The target, a DUF4286 family protein from Gammaproteobacteria: MKSGKKTQTAYLIAFTNPLPGKEDEYNQWYDKVHLKEVVAIDGFISGRRFKLAPHQMGGAEHQYRYMVMYEVESGKSKTIIEKLVATMPGMRIDPVVDLAESPNFLVESIGDRYLK

The starting design, a 94-residue minibinder: NEEEKEEKKEFLYDFLDNLDKGVERIRKYGNGDEYMKAYVIYLRMGMKVVVKILNDDELREYLEEMKKTDDKDEILEIYEKFKELMIEKIKEIK

Predicted complex (target, then binder):
């Protein structure tokens, strides 16, 4: 039954900034090392990095220039977060990223994708 | 139940293996090195999560003690005490 099938998607979305003067090194570390280490964790499916686009709706201050979106297994948020936090101490870290604040959100779909 | 307790122990031992990996990286760098400092941040973040999971005041005290020093040898000594207690607490999960 096609109508009984639930398509569920989930993402871990994280925002970070490079340390001052370290943007090239930050991008190199993220692209060559960090993205791959995170996606290798059980429950992660894929990951893609984004940079804040030059034009935005007004009215809000944009504190972060970089975002990553990891696709993760739906319905397993507790396990995904636990494995991520347990794995992080063993990951390679270069002193190029501002670790003081790193807003992150795990989100689950609540509706079907609407197509134009 | 017994399966849930065993899974929690396995998770925490895996967590400990990752903490040890981070500590081995700290050992590689000189006292005050930028890489050492970055790995210490990750170490403390991981220790904070362990403290929350095990909900143990003595573990919390070691984490707070580590936050008060930038000295590599002191950080490593505090970690070894934390690790010994962590293993003890994992074994107490019955």
């Amino acid at each position: 039954m096609k109508s009984g099938k639930k398509t569920q998607t989930a993402y871990l979305i994280a925002f970070t900034n490079p340390l001052p003067g370290k943007e090239d090194e930050y991008n190199q570390w993220y692209d060559k090392v960090h993205l791959k280490e995170v996606v290798a964790i059980d429950g992660f499916i894929s990951g893609r990095r984004f940079k804040l686009a030059p034009h935005q709706m007004g009215g809000a201050e944009h504190q972060y220039r970089y975002m990553v979106m990891y696709e993760v297994e739906s319905g397993k948020s507790k396990t995904i977060i636990e494995k991520l936090v347990a794995t992080m101490p063993g990951m390679r870290i270069d002193p190029v990223v501002d670790l003081a604040e790193s807003p992150n959100f795990l989100v689950e779909s609540i509706g079907d994708r609407y197509l134009k | 139940n017994e399966e849930e307790k065993e899974e929690k122990k396995e998770f925490l031992y895996d967590f400990l293996d990752n903490l040890d990996k981070g500590v081995e990286r700290i050992r590689k760098y000189g006292n005050g090195d930028e890489y050492m400092k970055a790995y210490v941040i990750y170490l403390r973040m991981g220790m904070k999560v362990v403290v929350k999971i095990l909900n143990d005041d003595e573990l919390r005290e070691y984490l707070e003690e580590m936050k008060k020093t930038d000295d590599k040898d002191e950080i490593l000594e505090i970690y070894e005490k934390f690790k010994e207690l962590m293993i003890e607490k994992i074994k107490e999960i019955k």

The site runs from a helical stretch of the target, E82 to G90, into a loop extending to A100, with target L19 nearby. It offers nonpolar side chains and exposed backbone to the binder's first two helices. Below, residues numbered above 70 are the target's, and the rest are the binder's unless marked otherwise.

Every structure and change in binding described here is a computational prediction, not an observation.

## Trial 1

Problem: On helix 1, F11 touches target E82 and A86, while N18 lies against A86 and T87 and hydrogen-bonds to the A86 and G90 backbone. What does F11K+N18L do?

Solution: Predicted binding is greatly reduced, and no reliable pose emerges. Leucine's side chain cannot hydrogen-bond, which may matter, though the ring at 11 is lost too.

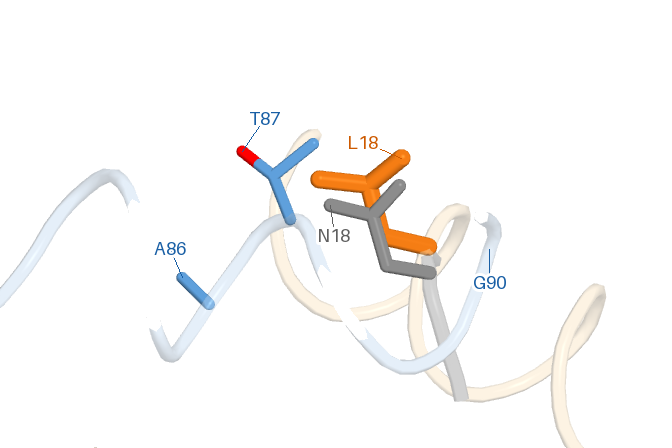
N18L beside target A86, T87 and G90, with the old side chain gray, the new one orange and target residues blue. These views use one predicted model apiece and draw its polar contacts as dashes; the text goes by what most predictions agree on, which may be fewer bonds.

## Trial 2

Problem: Y39, on helix 2, touches target R92 and I93 and hydrogen-bonds to the I93 backbone. How does F11N+Y39D fare, also taking the ring away from E82 and A86?

Solution: The modelled interface deteriorates sharply. N11 has no lasting contact and D39 only grazes I93, so both may be too short.

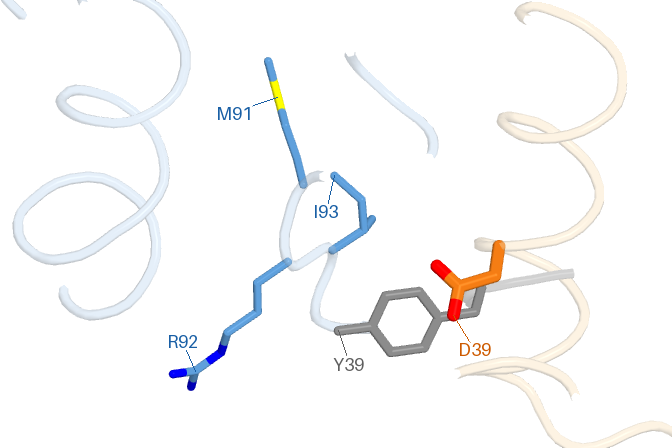
Y39D with target M91, R92 and I93.

## Trial 3

Problem: Along helix 1, F15 meets target V85 and A86, N18 bonds to A86, and binder L19 touches P89. What follows from F15Y+N18P+L19R?

Solution: The design ranks far worse. Y15 shifts to K83, A86 and T87, R19 stays on P89, and P18 loses the A86 bond. Proline may also strain the helix.

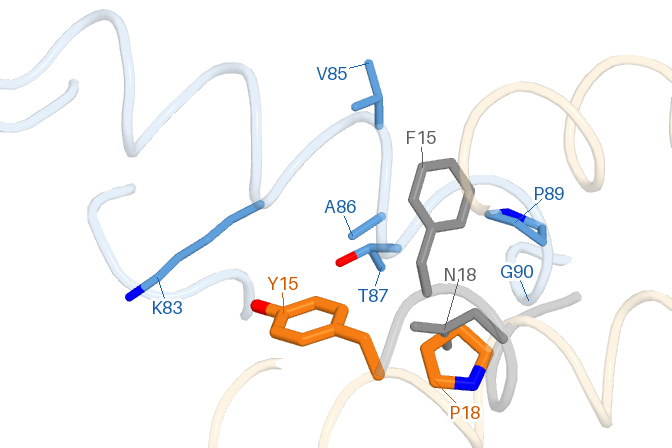
N18P and F15Y with target K83, V85, A86, T87 and G90.

## Trial 4

Problem: On helix 2, E34 touches target P95, A38 touches I93 and P95, and Y42 rests against M88, I93 and L99. What about E34L+A38N+Y42L?

Solution: The modelled interface improves, and all three swaps are carried forward. L34 reaches target L19, N38 touches I93 and L99 and hydrogen-bonds to the V97 backbone, and L42 adds P89 to the tyrosine's partners. Leucines plausibly suit these nonpolar surfaces, and an amide the open backbone, but no swap can be credited alone.

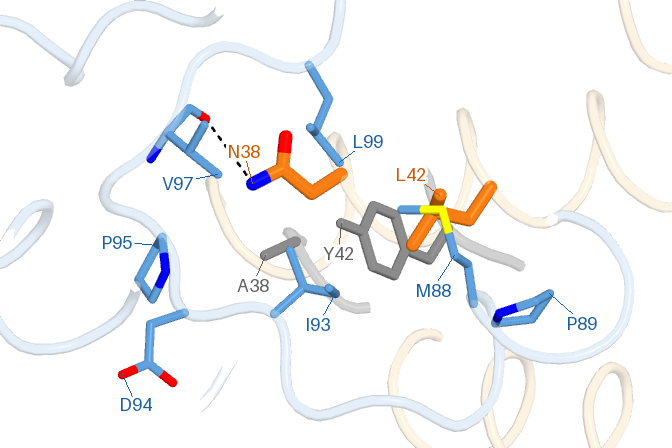
Y42L and A38N with target M88, P89, I93, V97 and L99.

## Trial 5

Problem: F11 now touches target E82, K83 and A86, and Y39 bonds to the M91 and I93 backbone. Does F11Y+Y39Q change anything?

Solution: Predicted binding is essentially unchanged, and neither swap is kept. Y11 hydrogen-bonds to the backbone of E82, and Q39 to that of P89 and M91. Glutamine may take over tyrosine's polar role.

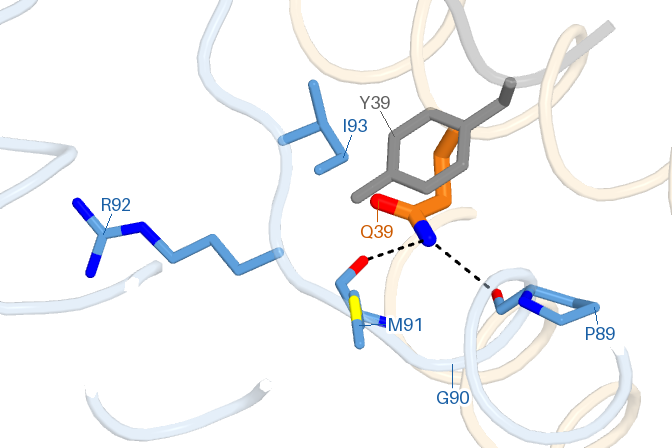
Y39Q with target P89, M91 and I93.

## Trial 6

Problem: N18 bonds to target A86, and G22, further along helix 1, shares a backbone hydrogen bond with P89. What is the effect of N18I+G22M?

Solution: Predicted affinity falls steeply, and the binder's placement becomes uncertain. Isoleucine lacks the bonding amide, and methionine may hold the two backbones apart.

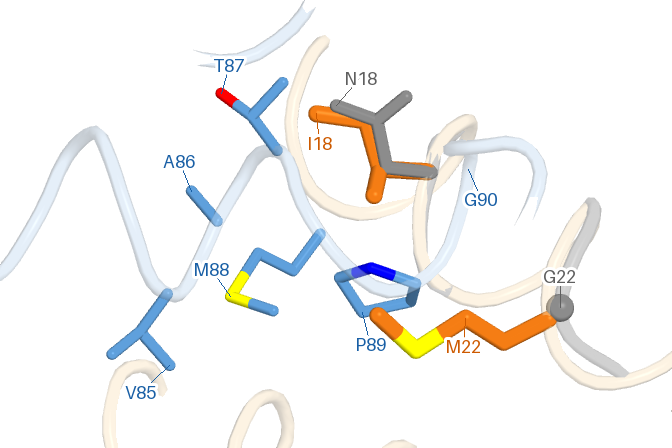
N18I and G22M laid onto the earlier pose, near target A86, T87, P89 and G90.

## Trial 7

Problem: F11 and F15 cover the target helix around A86, and I41 on helix 2 touches L99 and A100. Where does F11S+F15L+I41M rank?

Solution: It ranks far worse than the best design so far. S11 loses steady contact, L15 keeps only A86 and M41 only L99. Thinner nonpolar coverage at both ends of the site is a likely cause.

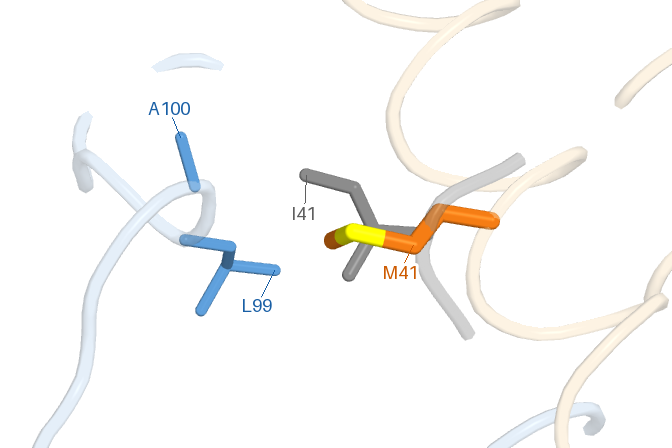
I41M with target L99 and A100.

## Trial 8

Problem: F11 and F15 share target A86, while Y39 bonds to M91 and I93. What happens with F11M+F15W+Y39L?

Solution: The modelled interaction gets weaker, and the binder sits differently. M11 moves to P95, W15 meets target L19, I93, P95 and L99, and L39 has no stable partner. Losing the hydrogen bonds at 39 may help release the original arrangement.

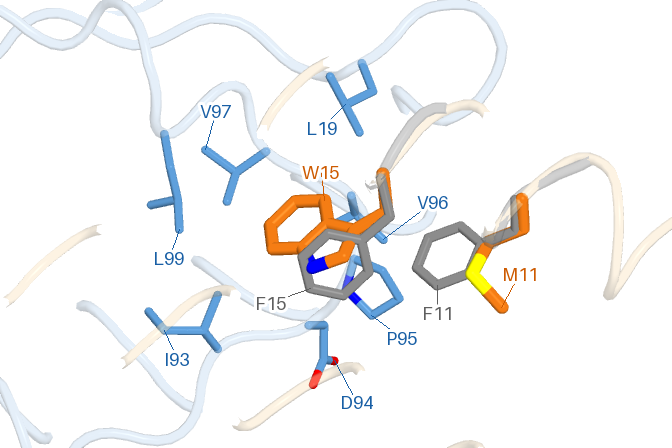
F15W and F11M near target L19, I93, P95 and L99, with the old binder laid onto the new pose.

## Trial 9

Problem: Y35 on helix 2 lies against target D94 and P95, Y39 bonds to the same loop, and F11 touches the target helix. How does F11Y+Y35L+Y39V do?

Solution: Predicted binding is much reduced, with no dependable pose. Since F11Y is tolerated in trial 5, suspicion falls on the other swaps, particularly valine, which cannot replace the hydrogen bonds of Y39.

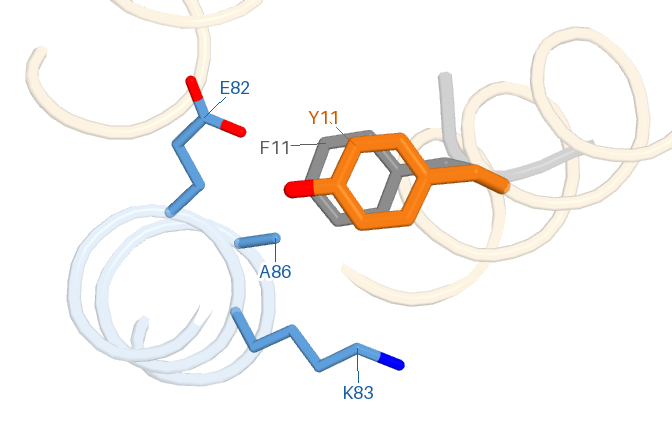
F11Y with target E82, K83 and A86.

## Trial 10

Problem: N18 bonds to target A86, binder L19 touches P89, and L42 sits among M88, P89, I93 and L99. What does N18I+L19K+L42I bring?

Solution: The modelled interaction gets much weaker. I42 keeps the same partners, but I18 touches A86 and P89 without a hydrogen bond, and K19 only brushes P89. The helix 1 swaps therefore look the likelier cause.

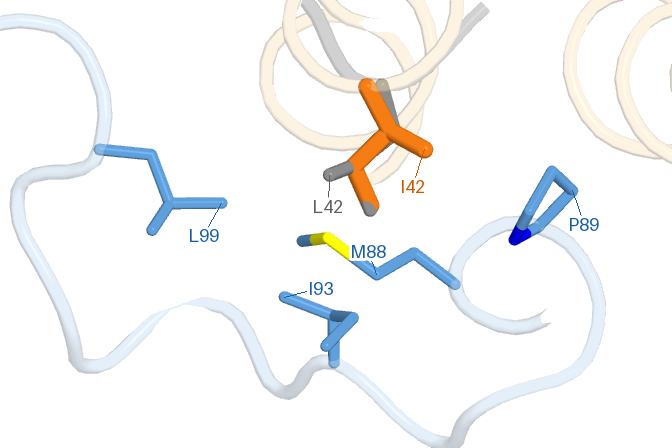
L42I with target M88, P89, I93 and L99.

## Trial 11

Problem: R25 on helix 1 hydrogen-bonds to the backbone of target M91, F11 touches E82, K83 and A86, and I41 touches L99 and A100. What comes of F11Q+R25I+I41L?

Solution: Predicted affinity falls. Q11 just reaches K83, I25 makes no lasting contact, L41 loses A100, and N18 lets go of A86. These losses probably add up.

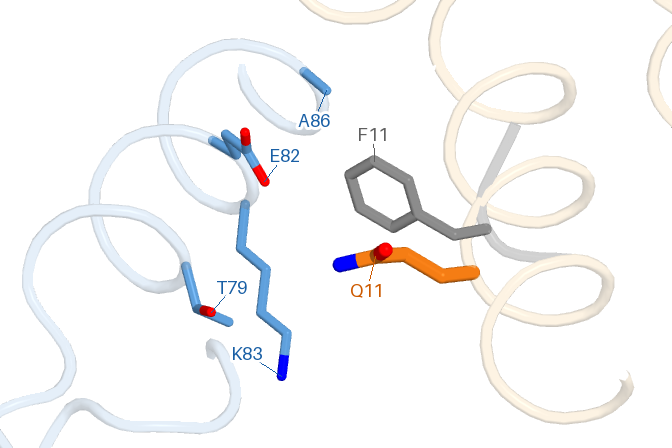
F11Q with target T79, E82, K83 and A86.

## Trial 12

Problem: K21 on helix 1 touches target G90; on helix 2, I41 meets L99 and A100, and I53 meets E82. How does K21E+I41M+I53W compare?

Solution: It ranks far worse. E21 and W53 keep their partners, while M41 loses A100 and the bond between G22 and P89 disappears. These modest shifts do not fully explain so large a drop.

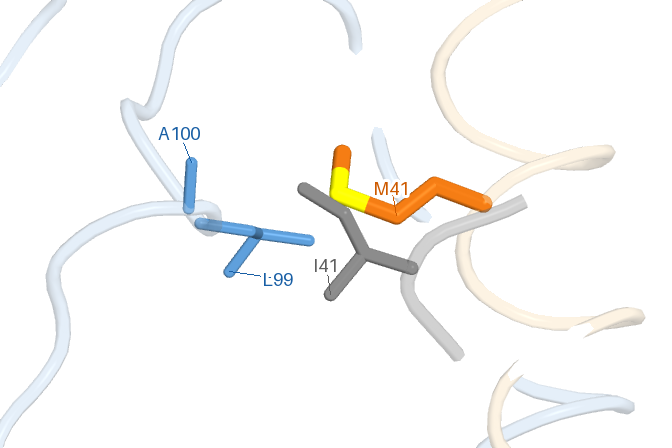
I41M beside target L99 and A100.

## Trial 13

Problem: F15 and helix 2's M45 both touch target V85, and Y39 bonds to the loop backbone. What results from F15Y+Y39F+M45D?

Solution: The modelled interface deteriorates badly, leaving no trustworthy pose. Phenylalanine lacks the bonding hydroxyl, and aspartate would put a charge beside nonpolar V85; either could contribute.

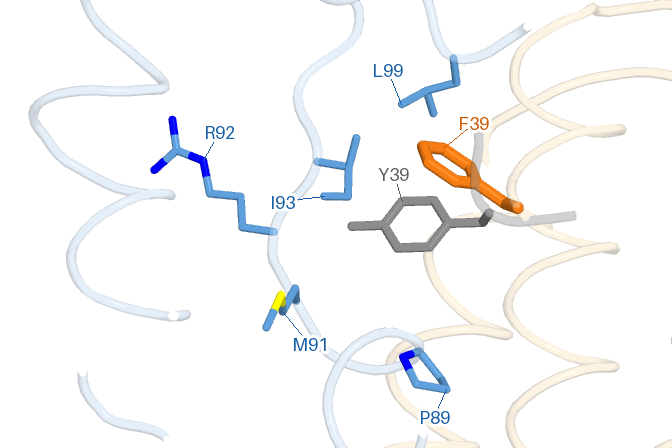
Y39F with target P89, M91, R92 and I93.

## Trial 14

Problem: F15 covers target V85 and A86, and R25 bonds to M91. What does F15R+R25H do to the prediction?

Solution: Predicted affinity falls a long way, and the binder cannot be placed reliably. Arginine probably suits the nonpolar patch poorly, and histidine may not reach M91.

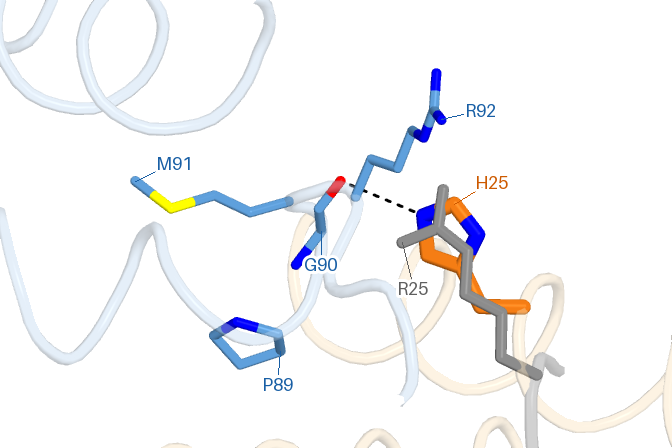
R25H with target P89, G90, M91 and R92.

## Trial 15

Problem: G22 and R25, a helical turn apart, bond to the backbone of target P89 and M91 respectively. How does G22H+R25N turn out?

Solution: The design ranks much worse and finds no convincing pose. A ring at 22 may crowd P89, while asparagine has far less reach than arginine.

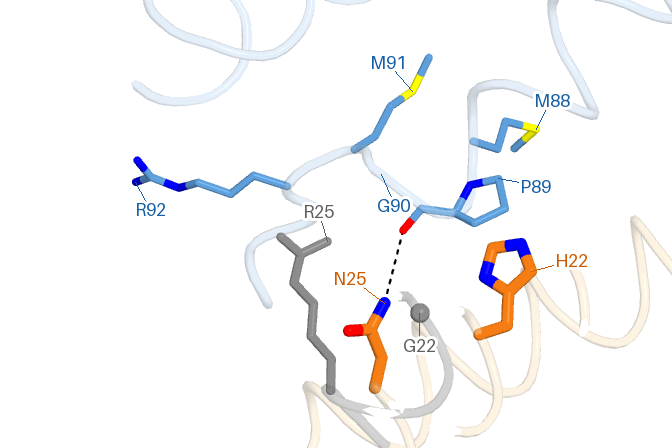
G22H and R25N with target M88 through R92.

## Trial 16

Problem: On helix 2, Y35 rests against target D94 and P95, and V49 touches V85. What is the result of Y35G+V49L?

Solution: Predicted affinity rises, making this the best design so far, and both swaps are kept. G35 only skims P95, L49 spans E82 and V85, and N38 gains a hydrogen bond to the L99 backbone. Leucine's length may help, or removing the ring may let the loop settle against N38; the trial cannot separate the two.

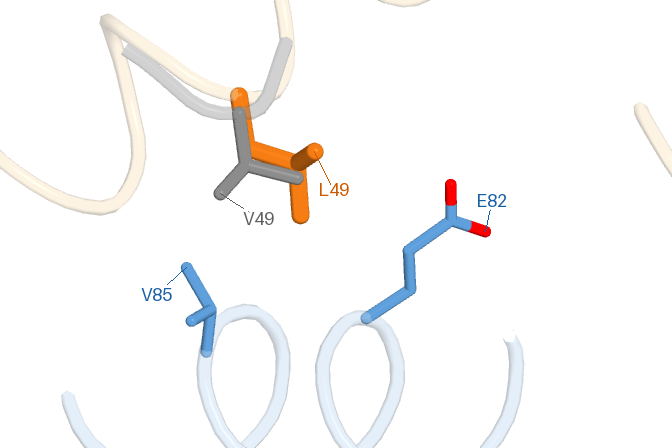
V49L with target E82 and V85.

## Trial 17

Problem: F11 still touches target E82, K83 and A86, G22 bonds to P89, and R25 to M91. What follows from F11M+G22E+R25L?

Solution: Predicted binding is sharply reduced, and the pose is unresolved. Glutamate would add bulk where the backbones meet, and leucine cannot supply arginine's hydrogen bond, so both are plausible causes.

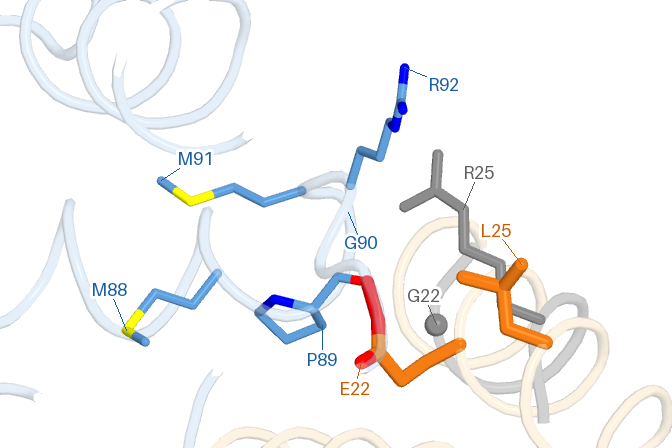
G22E and R25L with target M88 through R92.

## Trial 18

Problem: F15 now touches only target A86, and G22 lies against P89. How does F15M+G22Y fare?

Solution: The modelled interaction gets far weaker, with no credible placement. Every replacement of G22 has ended this way, suggesting a lack of room, although each comes with other swaps.

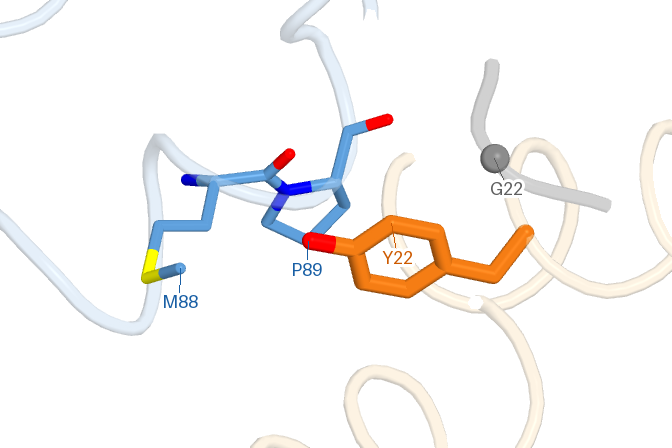
G22Y with target M88 and P89.

## Trial 19

Problem: G46 on helix 2 scarcely reaches target V85, and F11 lies across E82, K83 and A86. What about F11R+G46M?

Solution: The design ranks about the same, so the swaps are not kept. R11 forms a salt bridge with E82 and M46 reaches A86 and P89, but binder L19 loses P89 and K52 comes near the like-charged target K78. Gains and losses may cancel.

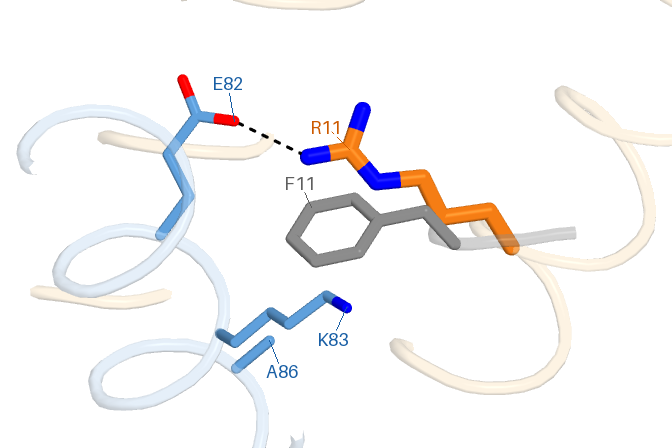
F11R with target E82, K83 and A86.

## What this target wants

The best design overall comes from trial 16 and carries E34L+Y35G+A38N+Y42L+V49L. It ranks far better than the start, with a confidently predicted interface.

Its sequence: NEEEKEEKKEFLYDFLDNLDKGVERIRKYGNGDLGMKNYVILLRMGMKLVVKILNDDELREYLEEMKKTDDKDEILEIYEKFKELMIEKIKEIK

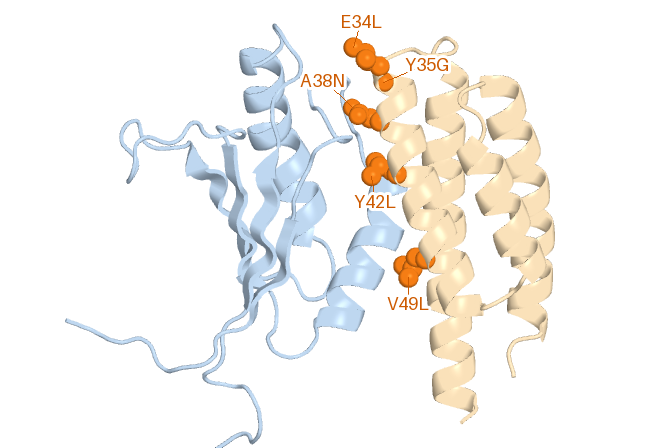
The whole final complex, with the target pale blue, the binder pale orange and side chains that differ from the start as orange spheres.

Because swaps always come in groups, preferences at single positions are inferences. The predictions favor polar side chains that reach the target's exposed backbone: N18 to A86, R25 to M91, Y39 to M91 and I93, and N38 to V97 and L99. Glutamine appears tolerable at 39. They also favor glycine at 22, where the binder's own backbone meets P89.

Around these bonds, the predictions favor nonpolar contact: F15 on A86, binder L19 on P89, L34 on target L19, I41 on L99 and A100, L42 among M88, P89, I93 and L99, and M45 and L49 on V85. Position 35 needs no large ring. Position 11 seems to suit a long side chain that engages E82, whether phenylalanine, tyrosine or arginine.

The changes to avoid, as modelled, are added bulk at 22, loss of hydrogen-bonding ability or reach at 18, 25 and 39, and charge at 15, 19 or 45, against the target's nonpolar patch.